Biochemist: The target is a DUF4258 domain-containing protein from Cyanophyceae: MAWKAEQEKREWHPATHSNRCFDIEKRLRDEGLDVKLVEYARTTDSILKVACIFEGPDADPHAERWKSYQETD

The starting nanobody, numbered sequentially, is: QVQLAETGGGLVQPGGARTLSCAASESISSIPIMGWYRQAPGKPRELVAEISNGGGTRYGDSLKGRFTISRDNAANTVNLQMNNLAPEDTALYYCNARLFENQRVPEYWGQGTQVTVSS

This is the structural model for those sequences.
Amino acid sequence: MAWKAEQEKREWHPATHSNRCFDIEKRLRDEGLDVKLVEYARTTDSILKVACIFEGPDADPHAERWKSYQETD
Amino acid sequence: QVQLAETGGGLVQPGGARTLSCAASESISSIPIMGWYRQAPGKPRELVAEISNGGGTRYGDSLKGRFTISRDNAANTVNLQMNNLAPEDTALYYCNARLFENQRVPEYWGQGTQVTVSS
């Protein structure tokens, strides 16, 4: 079954490619957040084709912090 | 499956330097992230350094800029240069690789190489 954002309960961030998921992880950790990249999934978006999925004590699917660290690649 | 092999450990005097090398069974250019971790007796394993296949690096908080991670594509190794070593750096040092496999991010570990800094 295809991954769907509306069904994802973990913190996730869109990216253009899976390699960018580790760049996102680094940015979050540099801000002091205890999170870990655990999965990646294909989105339906034509540009932001990957959902980078995170878990950890500081992971929060409702956090708005990603607006400041939005994928630029 | 990626196999990792560490070399370069041993006994070092305080203030000394040492380079650890991690050889990988796959091309390191295709491994998204590799790193070094260490574990001293009775302590949890902790990050020392990691490097992406794009060259970005991250270091553990307690290293005070003494350690440098680098890639050697010709040798297919990821190296850890350790300077100004102190007894608190004594640990088993592990090489680690994190890959993208079937929508998962599995980790692979080497057997570790011991670094002992005499007090």

Structural biologist: All structures and binding effects here are predictions from modelled interfaces, not measurements.

Biochemist: What does the binder replacement Q103->I do?

Structural biologist: Q103, in CDR3, shares a backbone hydrogen bond with target Y40. The variant ranks far worse than the start and has no reliable binding pose. Isoleucine can make the same backbone bond, so the contacts leave the drop unexplained.

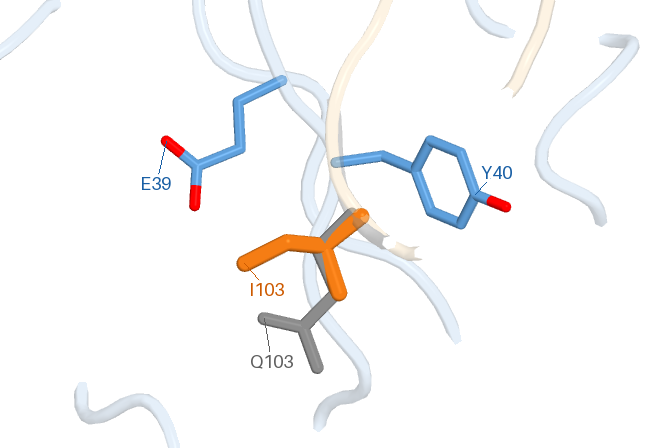
Q103->I beside target E39 and Y40, with the old side chain gray, the new one orange and target residues blue. Only one of the repeated predictions is pictured each time, with dashes for its possible hydrogen bonds; the text counts only contacts that most of the models share.

Biochemist: What about T57->S + F100->Y + E101->H?

Structural biologist: T57 in CDR2 grazes target K26. In CDR3, F100 rests against target S18, N19, F22 and Y40, and E101 brushes Y40. Predicted binding is greatly reduced, and no convincing complex emerges. Tyrosine's hydroxyl may fit poorly there, but no single replacement can be blamed.

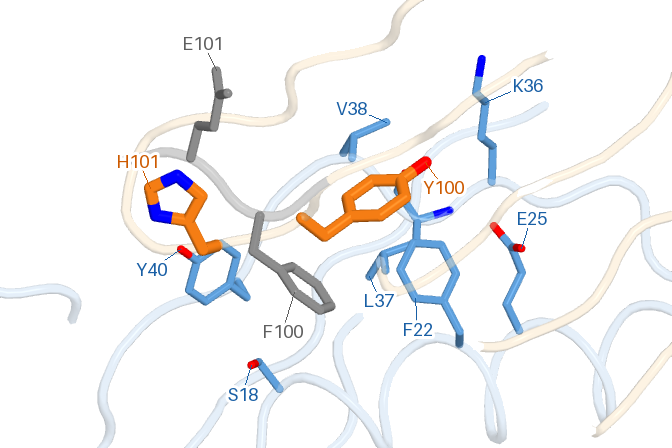
F100->Y + E101->H overlaid on the earlier pose, near target S18, F22 and Y40.

Biochemist: And F100->I alone?

Structural biologist: This removes the ring lying against target F22 and Y40. It ranks far worse, so the starting design stays. The binder's placement becomes uncertain, perhaps because a shorter, branched side chain cannot match a flat ring against these aromatic residues.

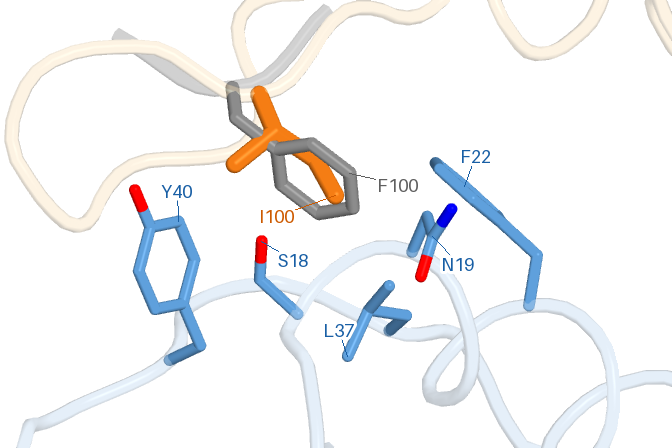
F100->I with target S18, N19, F22, L37 and Y40.

Biochemist: How does N102->G fare?

Structural biologist: N102 in CDR3 only skims target Y40. The variant ranks better and becomes the best design so far. Glycine also skims Y40, but binder E50 gains a salt bridge to target R29, and F100 trades target N19 for C21 and L37, while V105 loses target E39. Glycine's flexibility may let the loop seat F100 more snugly.

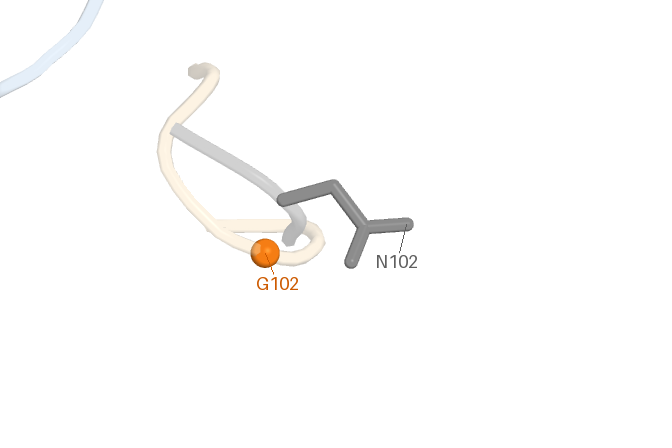
N102->G, with no target residue near enough to be drawn.

Biochemist: What happens with Q103->P in that design?

Structural biologist: Q103 now lies against target Y40 and makes a further hydrogen bond to its backbone, besides the main-chain pairing. The modelled interaction gets much weaker, with no dependable pose. Proline lacks an amide hydrogen and restricts the backbone, which probably disrupts that pairing.

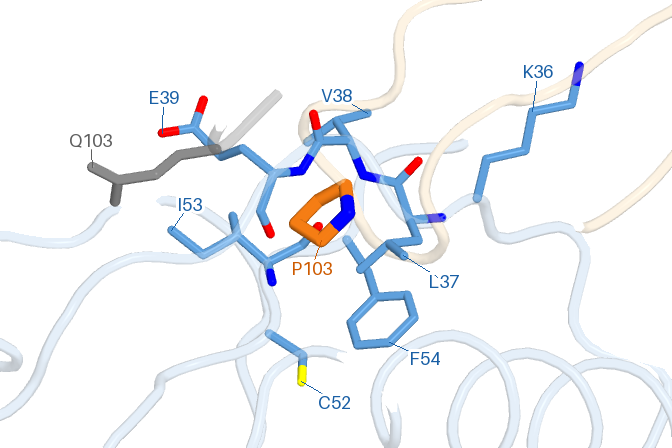
Q103->P overlaid on the earlier pose, near target K36, L37, V38 and E39.

Biochemist: What does P32->N do?

Structural biologist: P32 in CDR1 sits against F22 on a target helix. Predicted binding is improved, and N32 is carried forward with G102. Asparagine touches the same ring, so the contacts don't explain the gain, though releasing proline's backbone constraint might help.

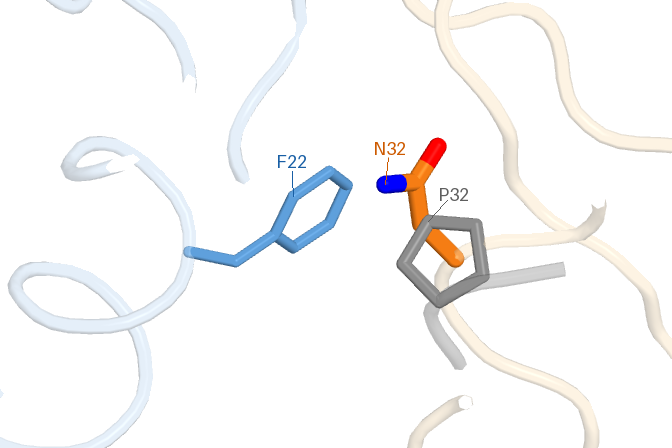
P32->N beside target F22.

Biochemist: And Q103->G?

Structural biologist: Glutamine both leans on target Y40 and hydrogen-bonds to it. Glycine ranks far worse than the best design so far. Only the main-chain bond survives at 103, although binder R98 gains a hydrogen bond to the backbone of target L37. Backbone pairing alone seems insufficient, and consecutive glycines may leave the loop too loose.

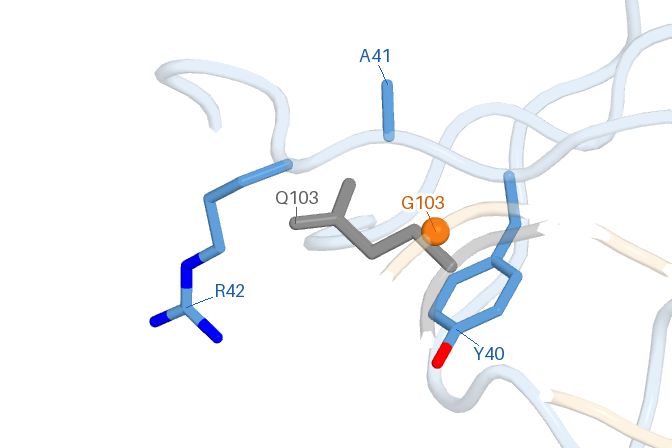
Q103->G with target Y40, A41 and R42.

Biochemist: What comes of G56->S + Q103->I + P106->A?

Structural biologist: G56 in CDR2 and P106 in CDR3 have no lasting target contact, while Q103 engages target Y40. This step is expected to enhance affinity, and all three replacements are kept. S56 meets target K26, I103 retains the main-chain bond and packing with Y40, and A106 stays free of steady contact. Binder R98 also gains contact with target F22, and F100 with E39. The credit cannot be divided, but since Q103->I alone ranks far worse in the starting design, its effect apparently depends on the surrounding sequence.

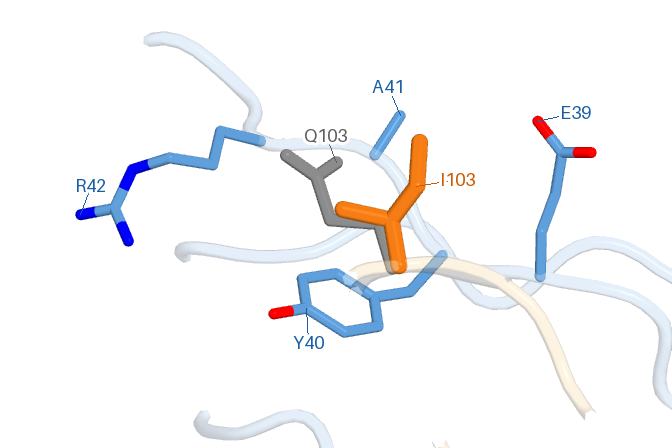
Q103->I with target E39, Y40, A41 and R42.

Biochemist: What about E50->K?

Structural biologist: E50 in CDR2 is near target E25, a like charge, and forms a salt bridge with target R29. Predicted binding is sharply reduced, and the binder cannot be placed reliably. Swapping attraction to R29 for repulsion probably outweighs any benefit near E25.

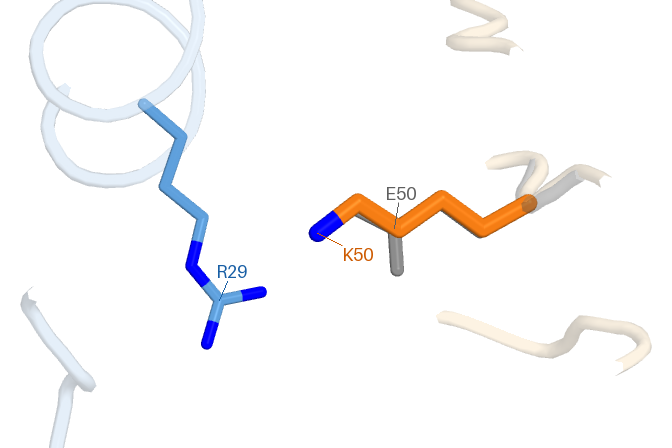
E50->K overlaid on the earlier pose, beside target R29.

Biochemist: How does R98->S rank?

Structural biologist: R98 in CDR3 lies against target F22 and forms a salt bridge with E25, despite the nearby positive R29. Serine ranks far worse. It holds no steady contact, the pose shifts, and binder E50 is no longer near E25. Arginine's reach and charge likely anchor the binder on this helix.

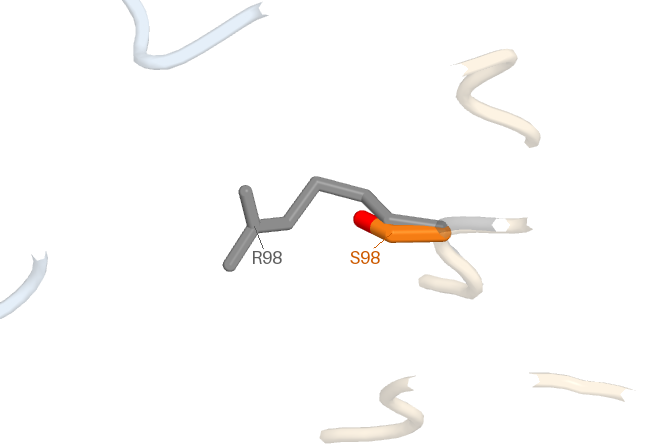
R98->S with the old binder overlaid on the new pose and no target residue near enough to be drawn.

Biochemist: And R98->G?

Structural biologist: This removes the same side chain from target F22 and E25. The modelled interaction gets far weaker. Glycine only brushes F22, and the pose again shifts, separating binder E50 from E25. Both small replacements suggest that the long, positive side chain matters.

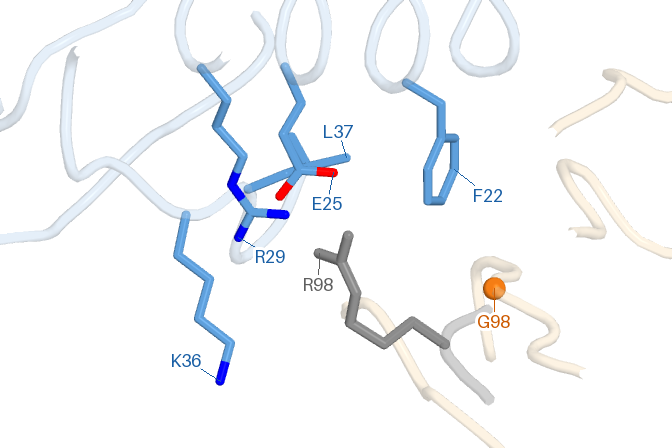
R98->G with target F22, E25, R29, K36 and L37.

Biochemist: What does I33->Y + F100->K + I103->V do?

Structural biologist: I33 in CDR1 touches target F22, F100 nestles among target S18, C21, F22, L37, E39 and Y40, and I103 lies along Y40. This step is expected to reduce affinity greatly. Y33 still meets F22, but K100 reaches only S18 and Y40, and V103 keeps just the backbone bond. Binder V105 picks up Y40, and E50 leaves target E25. A charge in F100's largely nonpolar site is a plausible cause, though it isn't isolated.

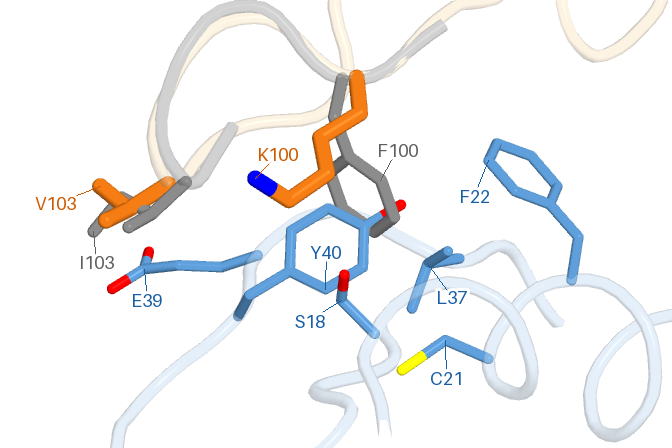
F100->K + I103->V with target S18, C21, F22, L37, E39 and Y40.

Biochemist: How about L99->G + I103->G + A106->Q?

Structural biologist: Of these CDR3 residues, only I103 steadily contacts the target, at Y40. The combination ranks worse. G99 grazes target F22, Q106 finds no lasting partner, and G103 keeps the backbone bond but loses the packing. That echoes Q103->G, although the other replacements may contribute.

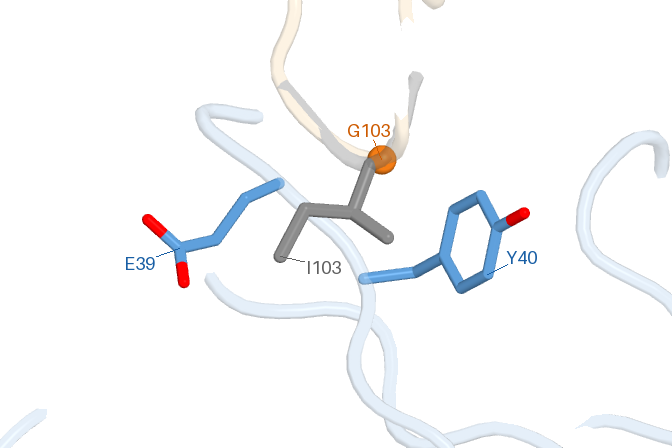
I103->G beside target E39 and Y40.

Biochemist: What happens with N32->K?

Structural biologist: N32 rests against target F22. Predicted binding is reduced. Lysine still touches F22, so the contacts offer no clear reason; a long, charged side chain may simply suit that spot less well.

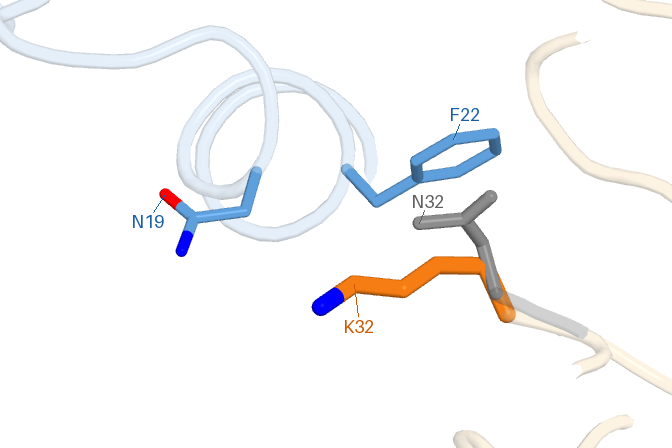
N32->K with target N19 and F22.

Biochemist: And I33->T + R98->G + I103->E?

Structural biologist: I33 and R98 both contact target F22, R98 pairs with target E25, and I103 lies along Y40. The variant ranks far worse and lacks a trustworthy pose. R98->G is very damaging alone and could account for this. Threonine's polarity near F22 and a negative charge near target E39 might add to it.

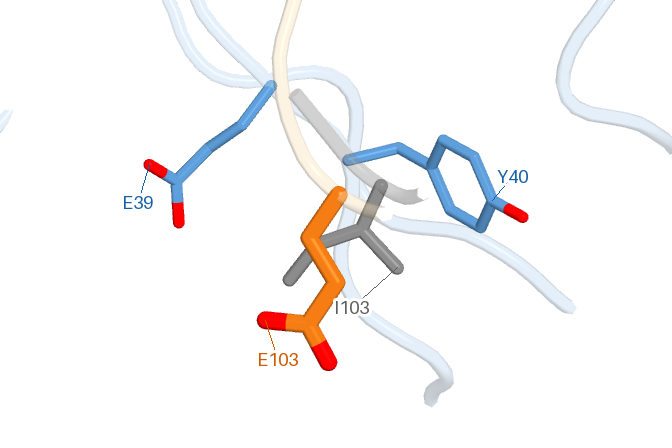
I103->E overlaid on the earlier pose, beside target E39 and Y40.

Biochemist: What does F100->S do?

Structural biologist: F100 spans the target's helix at S18, C21 and F22 and its strand at L37, E39 and Y40. The modelled interaction gets weaker. Serine touches only Y40, with a hydrogen bond. Binder S56, R98 and I103 lose their packing against target K26, F22 and Y40, respectively. R58 gains a hydrogen bond to the backbone of target R29, R98 meets K36 and V105 meets Y40, but these apparently cannot make up for the ring.

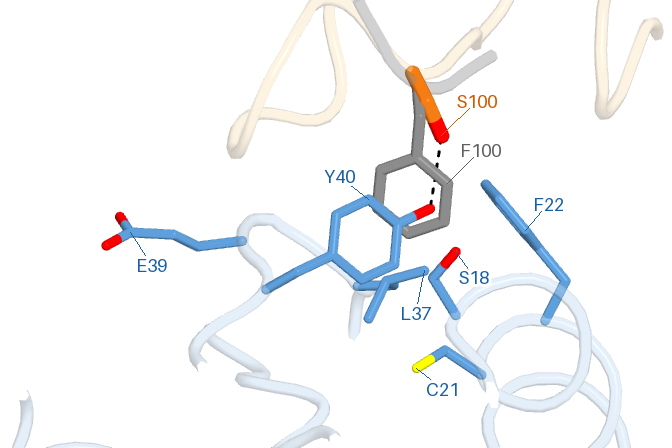
F100->S with target S18, C21, F22, L37, E39 and Y40.

Biochemist: How does I103->A fare?

Structural biologist: I103 lies against target Y40 and bonds to its backbone. Predicted binding is essentially unchanged, and I103 stays. Alanine preserves both interactions, suggesting that a methyl group is enough in this setting.

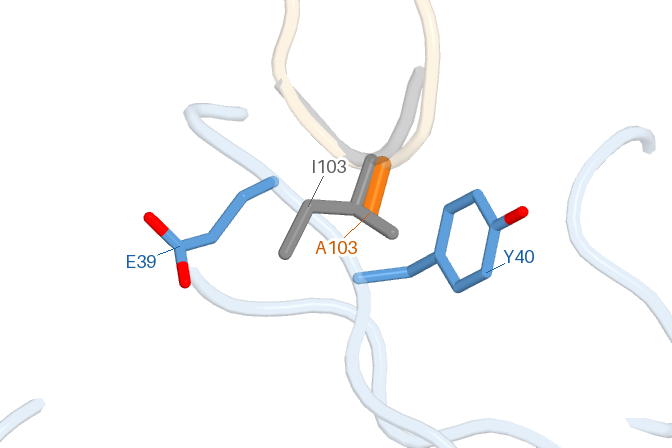
I103->A beside target E39 and Y40.

Biochemist: Which design ranks best overall?

Structural biologist: The one carrying P32->N + G56->S + N102->G + Q103->I + P106->A. It ranks far better than the start, and its interface is predicted with confidence: QVQLAETGGGLVQPGGARTLSCAASESISSINIMGWYRQAPGKPRELVAEISNGGSTRYGDSLKGRFTISRDNAANTVNLQMNNLAPEDTALYYCNARLFEGIRVAEYWGQGTQVTVSS

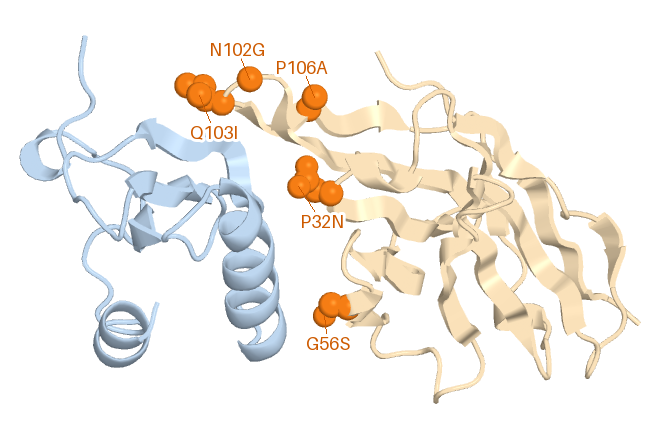
The final complex, with the target pale blue, the binder pale orange and side chains that differ from the start as orange spheres.

Biochemist: What does this target want from a binder?

Structural biologist: The predictions favor a binder that covers target F22 and pairs CDR3 with the neighboring strand. Phenylalanine at binder position 100 bridges helix and strand, while N32, I33, R98 and V105 surround F22. They also favor complementary charges, with binder R98 facing target E25 and binder E50 facing target R29. Binder R104 and E107 form salt bridges with target E39 and K36, and V105 bonds to the backbone of target V38, though no step tests those three.

Glycine is favored at 102, and asparagine over proline or lysine at 32. Position 103 appears to need a backbone able to bond with target Y40 and a side chain that touches it, with isoleucine or alanine serving in the final setting. S56 adds contact with target K26, but its own contribution is unknown. The predictions argue against shrinking R98, reversing E50's charge, giving up the ring at 100, or putting glycine or proline at 103.